# A nanobody against an Exiguobacterium Hit-family phosphohydrolase

The target was a promiscuous Hit-family phosphohydrolase (adenosine phosphoramidase) from Exiguobacterium.

Target sequence: MQKDNCIFCKIAKHEVPSHKVFENDEVLAFLDLSQVTKGHTLVIPKQHADHVYDLSVEDAQSVFAVVPEISRALQKETQAAGINILSNTGKVAGQSVSHFHIHLIPRHDKHDGFGAKWEVHNEDYTAEELAILANSISTHL

Starting nanobody, numbered sequentially along the chain: QVQLQESGGGLVQAGGSLRLSCAASGSIDGFYAVTWYRQAPGKQREWVATMWYNGYLEYASSVEGRFTLSRDNAKNTVYLQMNSLKPEDTAVYYCNLFTSDDGYWGQGTQVTVSS

Backbone model:
Amino acid sequence: MQKDNCIFCKIAKHEVPSHKVFENDEVLAFLDLSQVTKGHTLVIPKQHADHVYDLSVEDAQSVFAVVPEISRALQKETQAAGINILSNTGKVAGQSVSHFHIHLIPRHDKHDGFGAKWEVHNEDYTAEELAILANSISTHL
Amino acid sequence: QVQLQESGGGLVQAGGSLRLSCAASGSIDGFYAVTWYRQAPGKQREWVATMWYNGYLEYASSVEGRFTLSRDNAKNTVYLQMNSLKPEDTAVYYCNLFTSDDGYWGQGTQVTVSS
């Protein structure tokens, strides 16, 4: 289902232009205008889903199926040494548009424009607490 | 919720100018995109221009060099300056404002360009 109040749905319907990288019946990939690094690309399902929680199995498969090929094309074009593949869910995680999307961010070095701050808290947990936590999470699947 | 109202349309001779306004009833901070569309009688709606969250501006090839987007945050308003108008620019002009979660549109403003 596509939404008239979603800018990414408008892009997927070709009602607003984009800088297209790839398209098939289920998926559209286009350049992110911020270009955190050169070649920064978004990959979206054409069907609307707000978050990863709302993706069907089919849409999840369709979206990720094209990621390896697009990633190789980005590496070839930009000569990137690596790539970050990430998706943000919710405002606290930095989701700016409520239409599921994967960022492909070519990387050249630690100063290229992308940064993630990861503060570790591993000392807060024992092995037994982690085992209990893992089991507790599994009960919701 | 944000309500949008377009204004500034009217009748103008070819070669003339008009400035359309898209006024929001509330703050437009944090918008993702503001788009202008137009629809002539008997034709499909046509994309005209987009102002993106990062200040990037894009225009349809049919209007590039003649139309200019701008904004006034104090008035919560986006403008479309239309210069060197042609009869084929005659249409109802609509603005749409998109936030992260939602989209808003007005009822449109008529622009008529006489030859």
């Amino acid at each position: 289902m596509q939404k008239d109040n979603c800018i990414f749905c408008k892009i997927a319907k070709h009602e607003v232009p984009s800088h297209k990288v790839f398209e098939n019946d289920e998926v559209l990939a286009f350049l992110d205008l911020s270009q955190v690094t050169k070649g920064h690309t978004l990959v979206i399902p054409k069907q609307h889903a707000d978050h990863v929680y709302d993706l069907s199995v089919e849409d999840a498969q369709s979206v990720f199926a094209v990621v390896p090929e697009i990633s190789r094309a980005l590496q070839k074009e930009t000569q990137a040494a690596g790539i970050n593949i990430l998706s943000n869910t919710g405002k606290v995680a930095g989701q700016s548009v409520s239409h599921f999307h994967i960022h492909l961010i070519p990387r050249h070095d630690k100063h290229d424009g992308f940064g993630a701050k990861w503060e570790v808290h591993n000392e807060d947990y024992t092995a037994e607490e982690l085992a209990i936590l893992a089991n507790s999470i599994s009960t919701h699947l | 919720q944000v309500q949008l109202q377009e204004s500034g349309g009217g009748l103008v001779q070819a070669g003339g100018s008009l400035r359309l306004s898209c006024a929001a009833s509330g703050s437009i901070d944090g918008f993702y995109a503001v788009t202008w569309y137009r629809q002539a009688p008997g034709k499909q709606r046509e994309w005209v221009a987009t102002m993106w969250y990062n200040g990037y501006l894009e225009y349809a090839s049919s209007v590039e060099g003649r139309f200019t987007l701008s904004r006034d945050n104090a008035k919560n308003t986006v403008y479309l300056q239309m210069n060197s108008l042609k009869p084929e620019d005659t249409a109802v002009y609509y603005c749409n404002l998109f936030t992260s979660d939602d989209g808003y549109w007005g009822q449109g403003t008529q622009v008529t360009v006489s030859s």

All structures and binding outcomes here are computed predictions, and none was tested by experiment.

## 1. G103P

The starting design served as the first reference. Its G103, in CDR3, formed a backbone-to-backbone hydrogen bond with target N5. With G103P, predicted affinity fell sharply, and the model found no reliable binding pose. Proline lacks an amide hydrogen and restricts the backbone, so it probably could not preserve the pairing that glycine allowed.

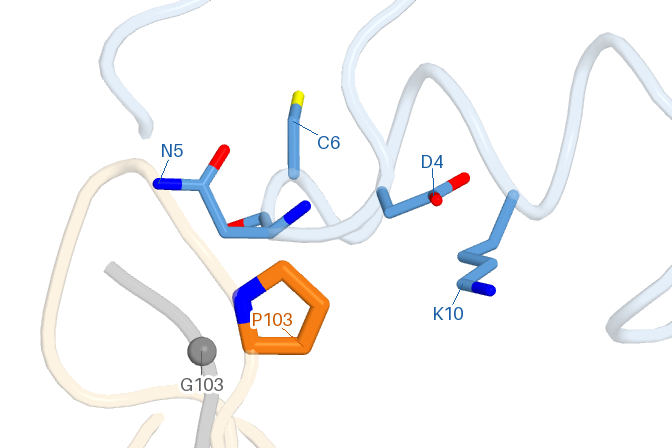
G103P laid onto the earlier design's pose near target D4, N5, C6 and K10, with the old side chain gray, the new one orange and target residues blue. Dashes in these pictures mark polar contacts in a single prediction; the text goes by what most predictions agree on, which may be fewer bonds.

## 2. F98V

Binder F98, also in CDR3, packed against target N5, C6, I7 and K10. The edit F98V was predicted to destabilize the complex severely. No dependable pose emerged. Valine is hydrophobic but short, and it likely could not span the surface covered by the ring.

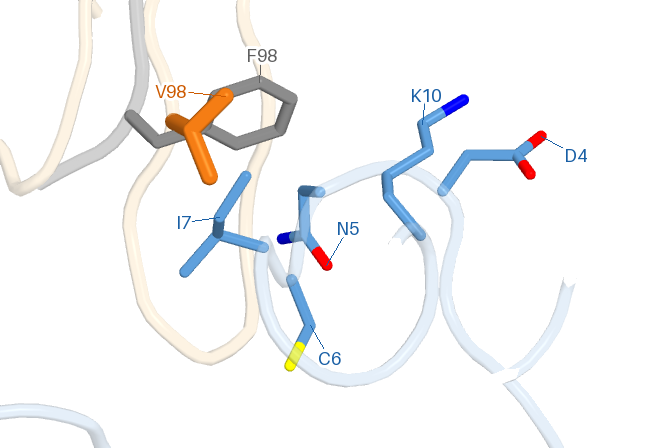
F98V superimposed on the earlier design's pose, beside target D4, N5, C6, I7 and K10.

## 3. F98L

F98L replaced the same ring, which lay against target N5, C6, I7 and K10, with leucine. By the model, this candidate was far less likely to bind, and its placement was uncertain. Leucine reaches farther than valine, so the two results together suggested a need for a broad, flat side chain.

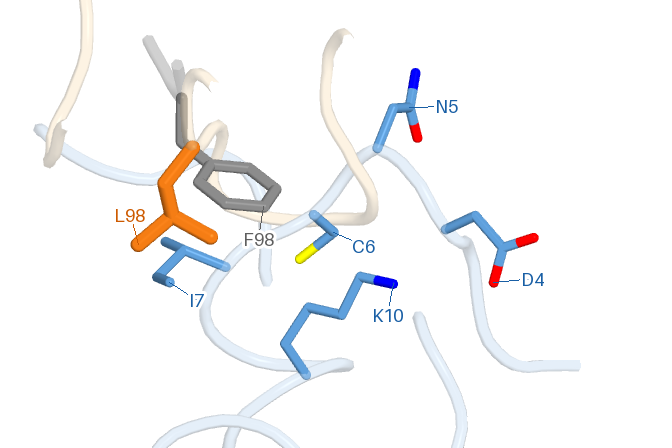
F98L overlaid on the earlier design's pose, with target D4, N5, C6, I7 and K10.

## 4. N96E

Binder N96 in CDR3 had no consistent contact with the target. N96E raised predicted affinity, and the candidate became the reference. The glutamate formed a salt bridge with target K10, while binder Y53 gained a hydrogen bond to the backbone of target S34. Extra length and a negative charge plausibly let an idle position engage the lysine.

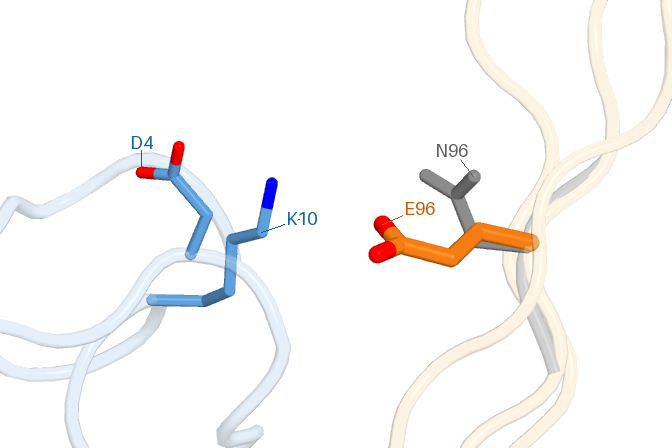
N96E shown with target D4 and K10.

## 5. S100F

In CDR3, binder S100 hydrogen-bonded to target S98, backbone to backbone. S100F brought a steep fall in predicted affinity. The backbone bond survived and the ring packed on target S96, but binder E58 lost its hydrogen bond to target H19. These contacts did not readily explain so large a fall, though the bulky ring may have strained the fit.

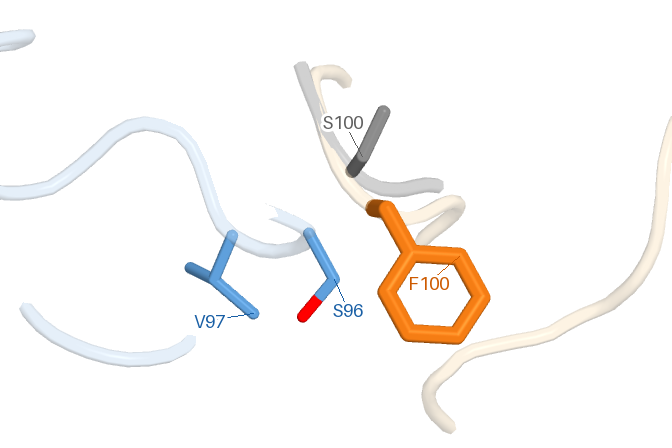
S100F shown with target S96 and V97.

## 6. A33F

Binder A33 in CDR1 only grazed target I7. The A33F candidate was much less likely to bind, by the model, and had no trustworthy pose. Binder Y32, W52 and F98 already packed around that isoleucine, so there was probably no room for another ring.

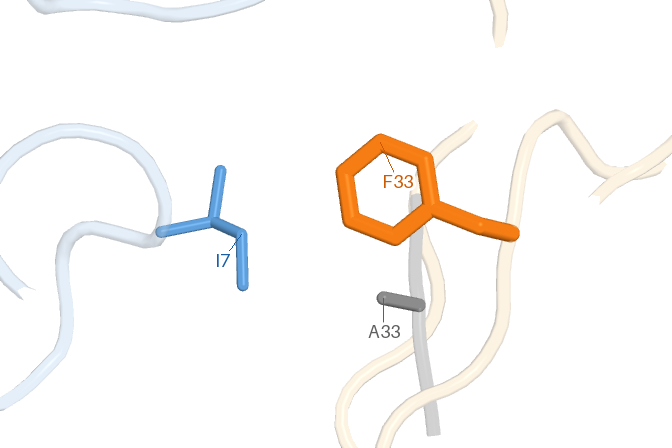
A33F next to target I7.

## 7. W52I

Binder W52 in CDR2 covered a hydrophobic patch formed by target I7, V16 and L33. Predicted affinity fell with W52I. Isoleucine retained only the L33 contact, and binder Y53 lost its bond to the target S34 backbone. Binder Y37 and E58 gained packing on target V16 and H19, respectively, but this apparently did not make up for the broad indole.

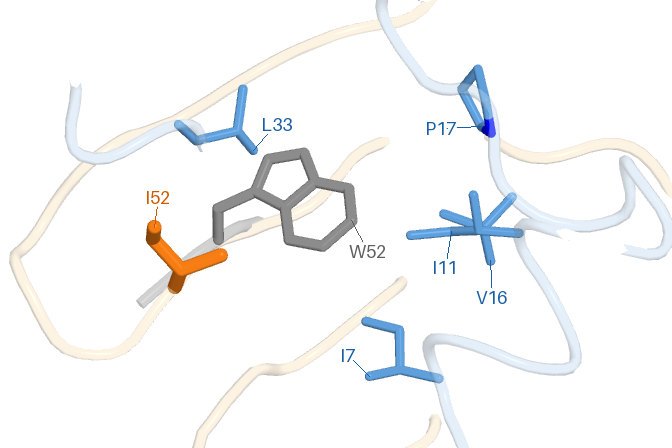
W52I among target I7, I11, V16, P17 and L33.

## 8. N54L

Binder N54 in CDR2 had hydrogen-bonded to the backbone of target L33 in the starting design, but touched that residue only lightly in the reference. N54L was predicted to destabilize the complex greatly, and no convincing pose was found. So light a contact hardly explained the result. Asparagine may have supported the CDR2 turn or suited the exposed backbone in a way that leucine could not.

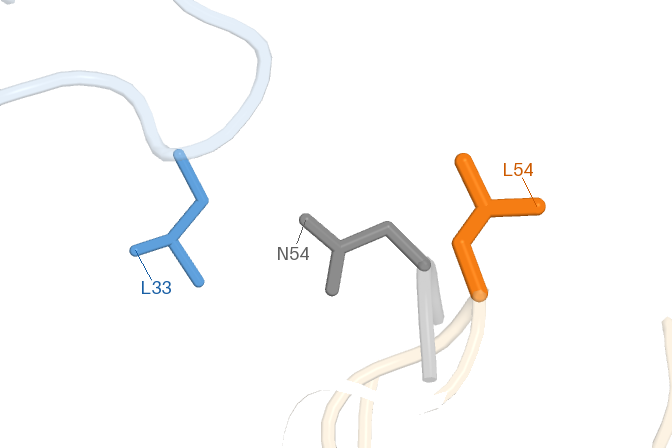
N54L placed on the earlier design's pose, near target L33.

## 9. Y32M

The ring of binder Y32 in CDR1 rested on target I7, F8 and V97. With Y32M, binding became far less likely in the model. Methionine packed on target S96 and V97, leaving I7 and F8 behind. Binder S100 gained a hydrogen bond to the target S96 backbone, while binder Y53 lost its bond to the target S34 backbone. A narrow, flexible chain seemed a poor substitute for a ring that bridged the target's helix and a neighboring loop.

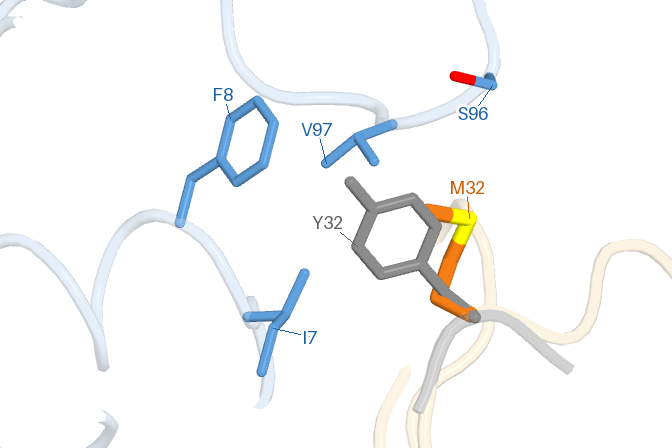
Y32M with target I7, F8, S96 and V97.

## 10. D101G

Binder D101 in CDR3 made a hydrogen bond to target S98. Removing its side chain through D101G lowered predicted affinity markedly. The glycine backbone bonded to target K3 instead, and binder Y53 shifted its hydrogen bond from the backbone of target S34 to the side chain. Losing the carboxylate and adding flexibility may both have loosened CDR3.

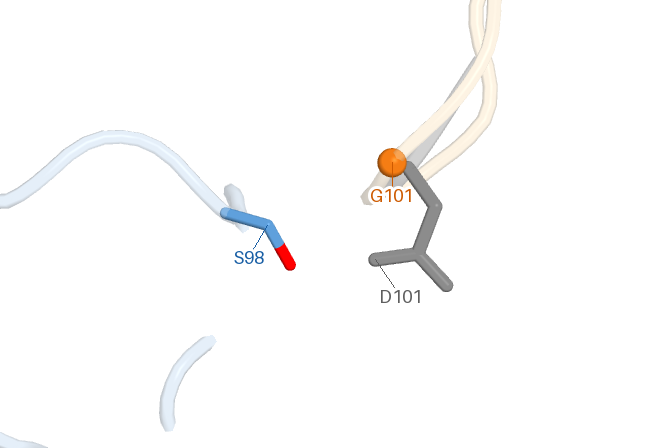
D101G beside target S98.

## 11. W52L

W52L put leucine in place of the binder tryptophan that spanned target I7, V16 and L33. The model predicted a severely destabilized complex and could not settle on a pose. Like isoleucine, leucine was probably too small to cover the patch, although the contacts did not show why it fared worse.

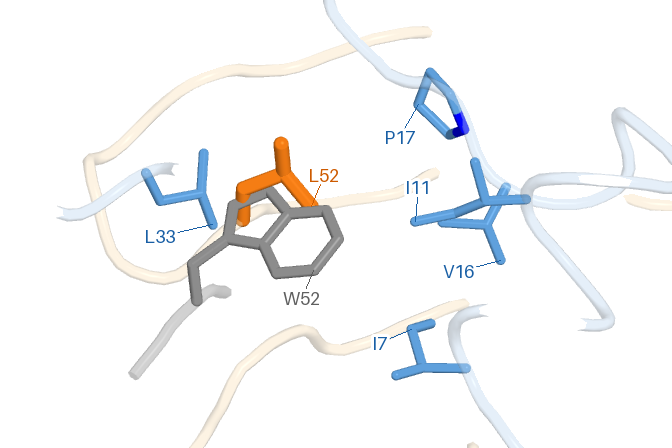
W52L with target I7, I11, V16, P17 and L33.

## 12. T35V

Binder T35 in CDR1 made only marginal contact with target V16. T35V was predicted to stabilize the complex and was carried forward with N96E in the new reference. Valine packed on V16, although the bond from binder Y53 to the target S34 backbone disappeared. Exchanging a hydroxyl for a methyl group likely matched the nonpolar neighbor better while adding almost no bulk.

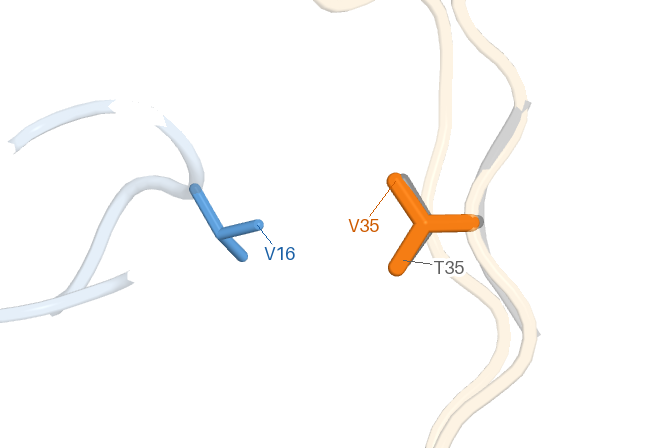
T35V beside target V16.

## 13. F98R

F98R introduced a positive charge where the binder's ring packed on target N5, C6, I7 and K10. Predicted affinity dropped steeply. The nanobody adopted a different pose, in which arginine just brushed target S96. Loss of the ring, perhaps compounded by repulsion from target K10, probably undermined the original arrangement.

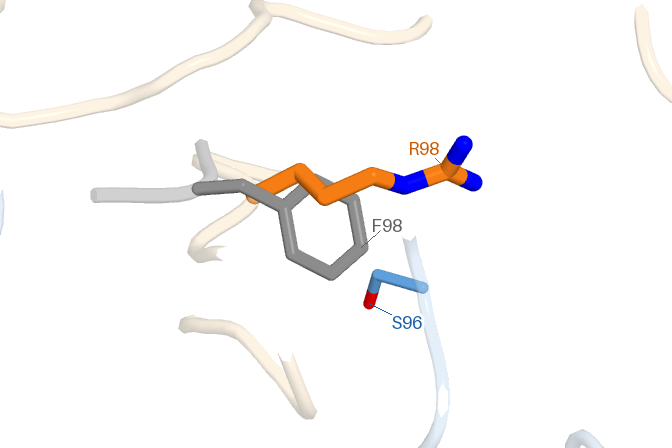
F98R near target S96, with the old binder laid onto the new pose.

## 14. F98Y

F98Y added a hydroxyl to the binder ring that contacted target N5, C6, I7 and K10. Predicted affinity was essentially unchanged, and the reference kept phenylalanine. Tyrosine preserved the packing on all of those residues. Binder A33 gained packing on target I7, while binder E96 lost its salt bridge to target K10. Set against valine, leucine and arginine, this result pointed to the aromatic ring as the feature that mattered.

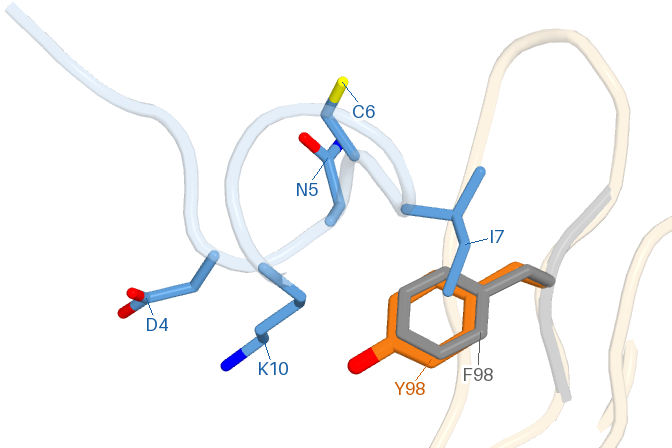
F98Y with target D4, N5, C6, I7 and K10.

## 15. E58M

Binder E58 in CDR2 formed a hydrogen bond with target H19. The E58M candidate was more likely to bind, by the model, and became the reference, retaining N96E and T35V. Methionine packed on target P17, and binder Y56 now both packed on H19 and hydrogen-bonded to it. The gain plausibly came from covering the proline with a nonpolar chain while a neighbor took over the polar contact.

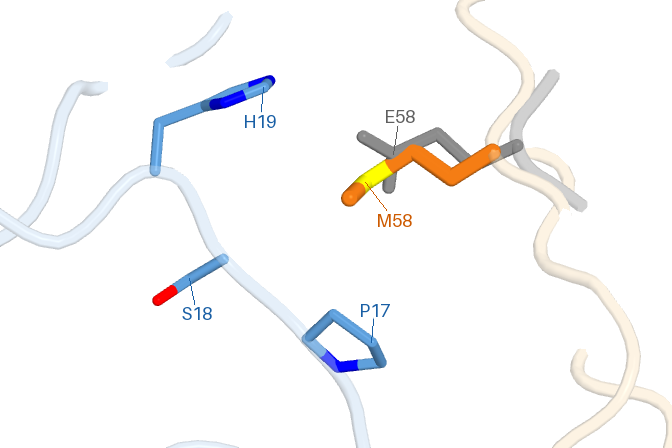
E58M alongside target P17, S18 and H19.

## 16. Y53L

In this reference, binder Y53 in CDR2 again had its hydrogen bond to the backbone of target S34. Y53L reduced predicted affinity. Leucine found no stable contact, and binder Y56 stopped packing on target H19. Although the S34 bond had come and gone among candidates, tyrosine's reach and hydroxyl probably helped to seat CDR2.

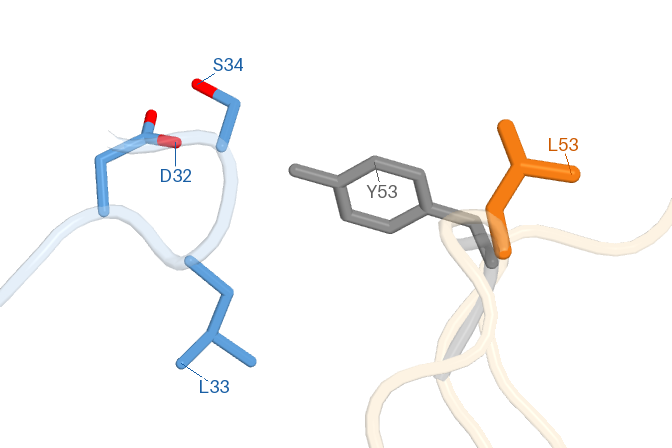
Y53L near target D32, L33 and S34.

## 17. E96K

Binder E96 formed a salt bridge with target K10, and E96K reversed its charge. The edit was predicted to destabilize the complex. Lysine made a salt bridge with target D4 and hydrogen bonds to the D4 backbone and to N5, while binder M58 gained packing on target H19. However, the new charge sat close to target K10, and binder G103 lost its backbone bond with target N5. Repulsion and the broken backbone pairing likely outweighed the added contacts.

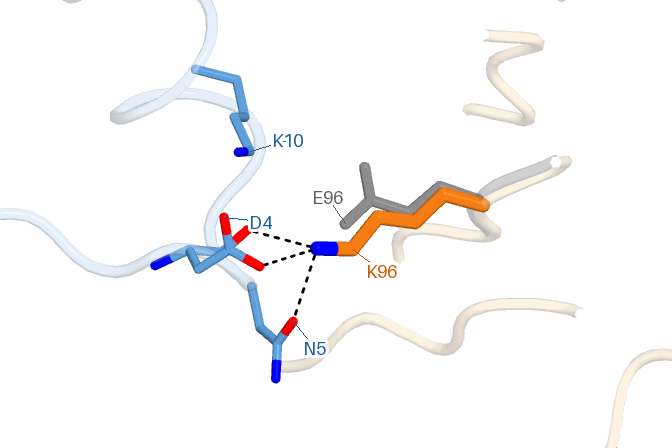
E96K with target D4, N5 and K10.

## What the predictions favor

The best design overall carried T35V/E58M/N96E. It had a confidently modelled interface and was far more likely to bind than the starting nanobody, by the model.

Final sequence: QVQLQESGGGLVQAGGSLRLSCAASGSIDGFYAVVWYRQAPGKQREWVATMWYNGYLMYASSVEGRFTLSRDNAKNTVYLQMNSLKPEDTAVYYCELFTSDDGYWGQGTQVTVSS

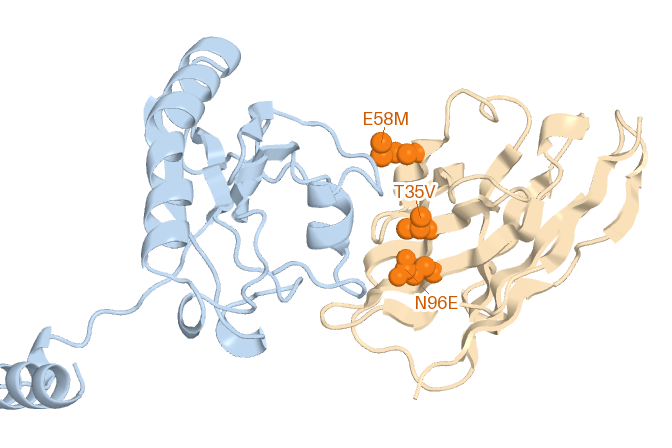
The whole final complex, with the target pale blue, the binder pale orange and the side chains that differ from the start as orange spheres.

The predictions favor an aromatic core around target I7. On the binder, that means tyrosine at 32 reaching target F8 and V97, tryptophan at 52 extending to target V16 and L33, and phenylalanine or tyrosine at 98 lying against target N5, C6 and K10. Every nonaromatic replacement tried at these positions lowered predicted affinity.

Around that core, the model prefers side chains matched to their immediate neighbors: valine at binder 35 against target V16, methionine at 58 against target P17, and glutamate at 96 facing target K10. It also favors keeping binder Y53 and N54 at the backbone of target S34 and L33. In CDR3, it favors keeping binder S100 and D101 at target S98, and binder G103 paired with target N5.

The changes to avoid, by these predictions, are bulky rings at binder 33 or 100, leucine at 53 or 54, glycine at 101, proline at 103, and positive charge near target K10. New contacts alone did not ensure a higher predicted affinity. The edits that helped improved the local chemical match while leaving the aromatic core and the CDR3 backbone bonds intact.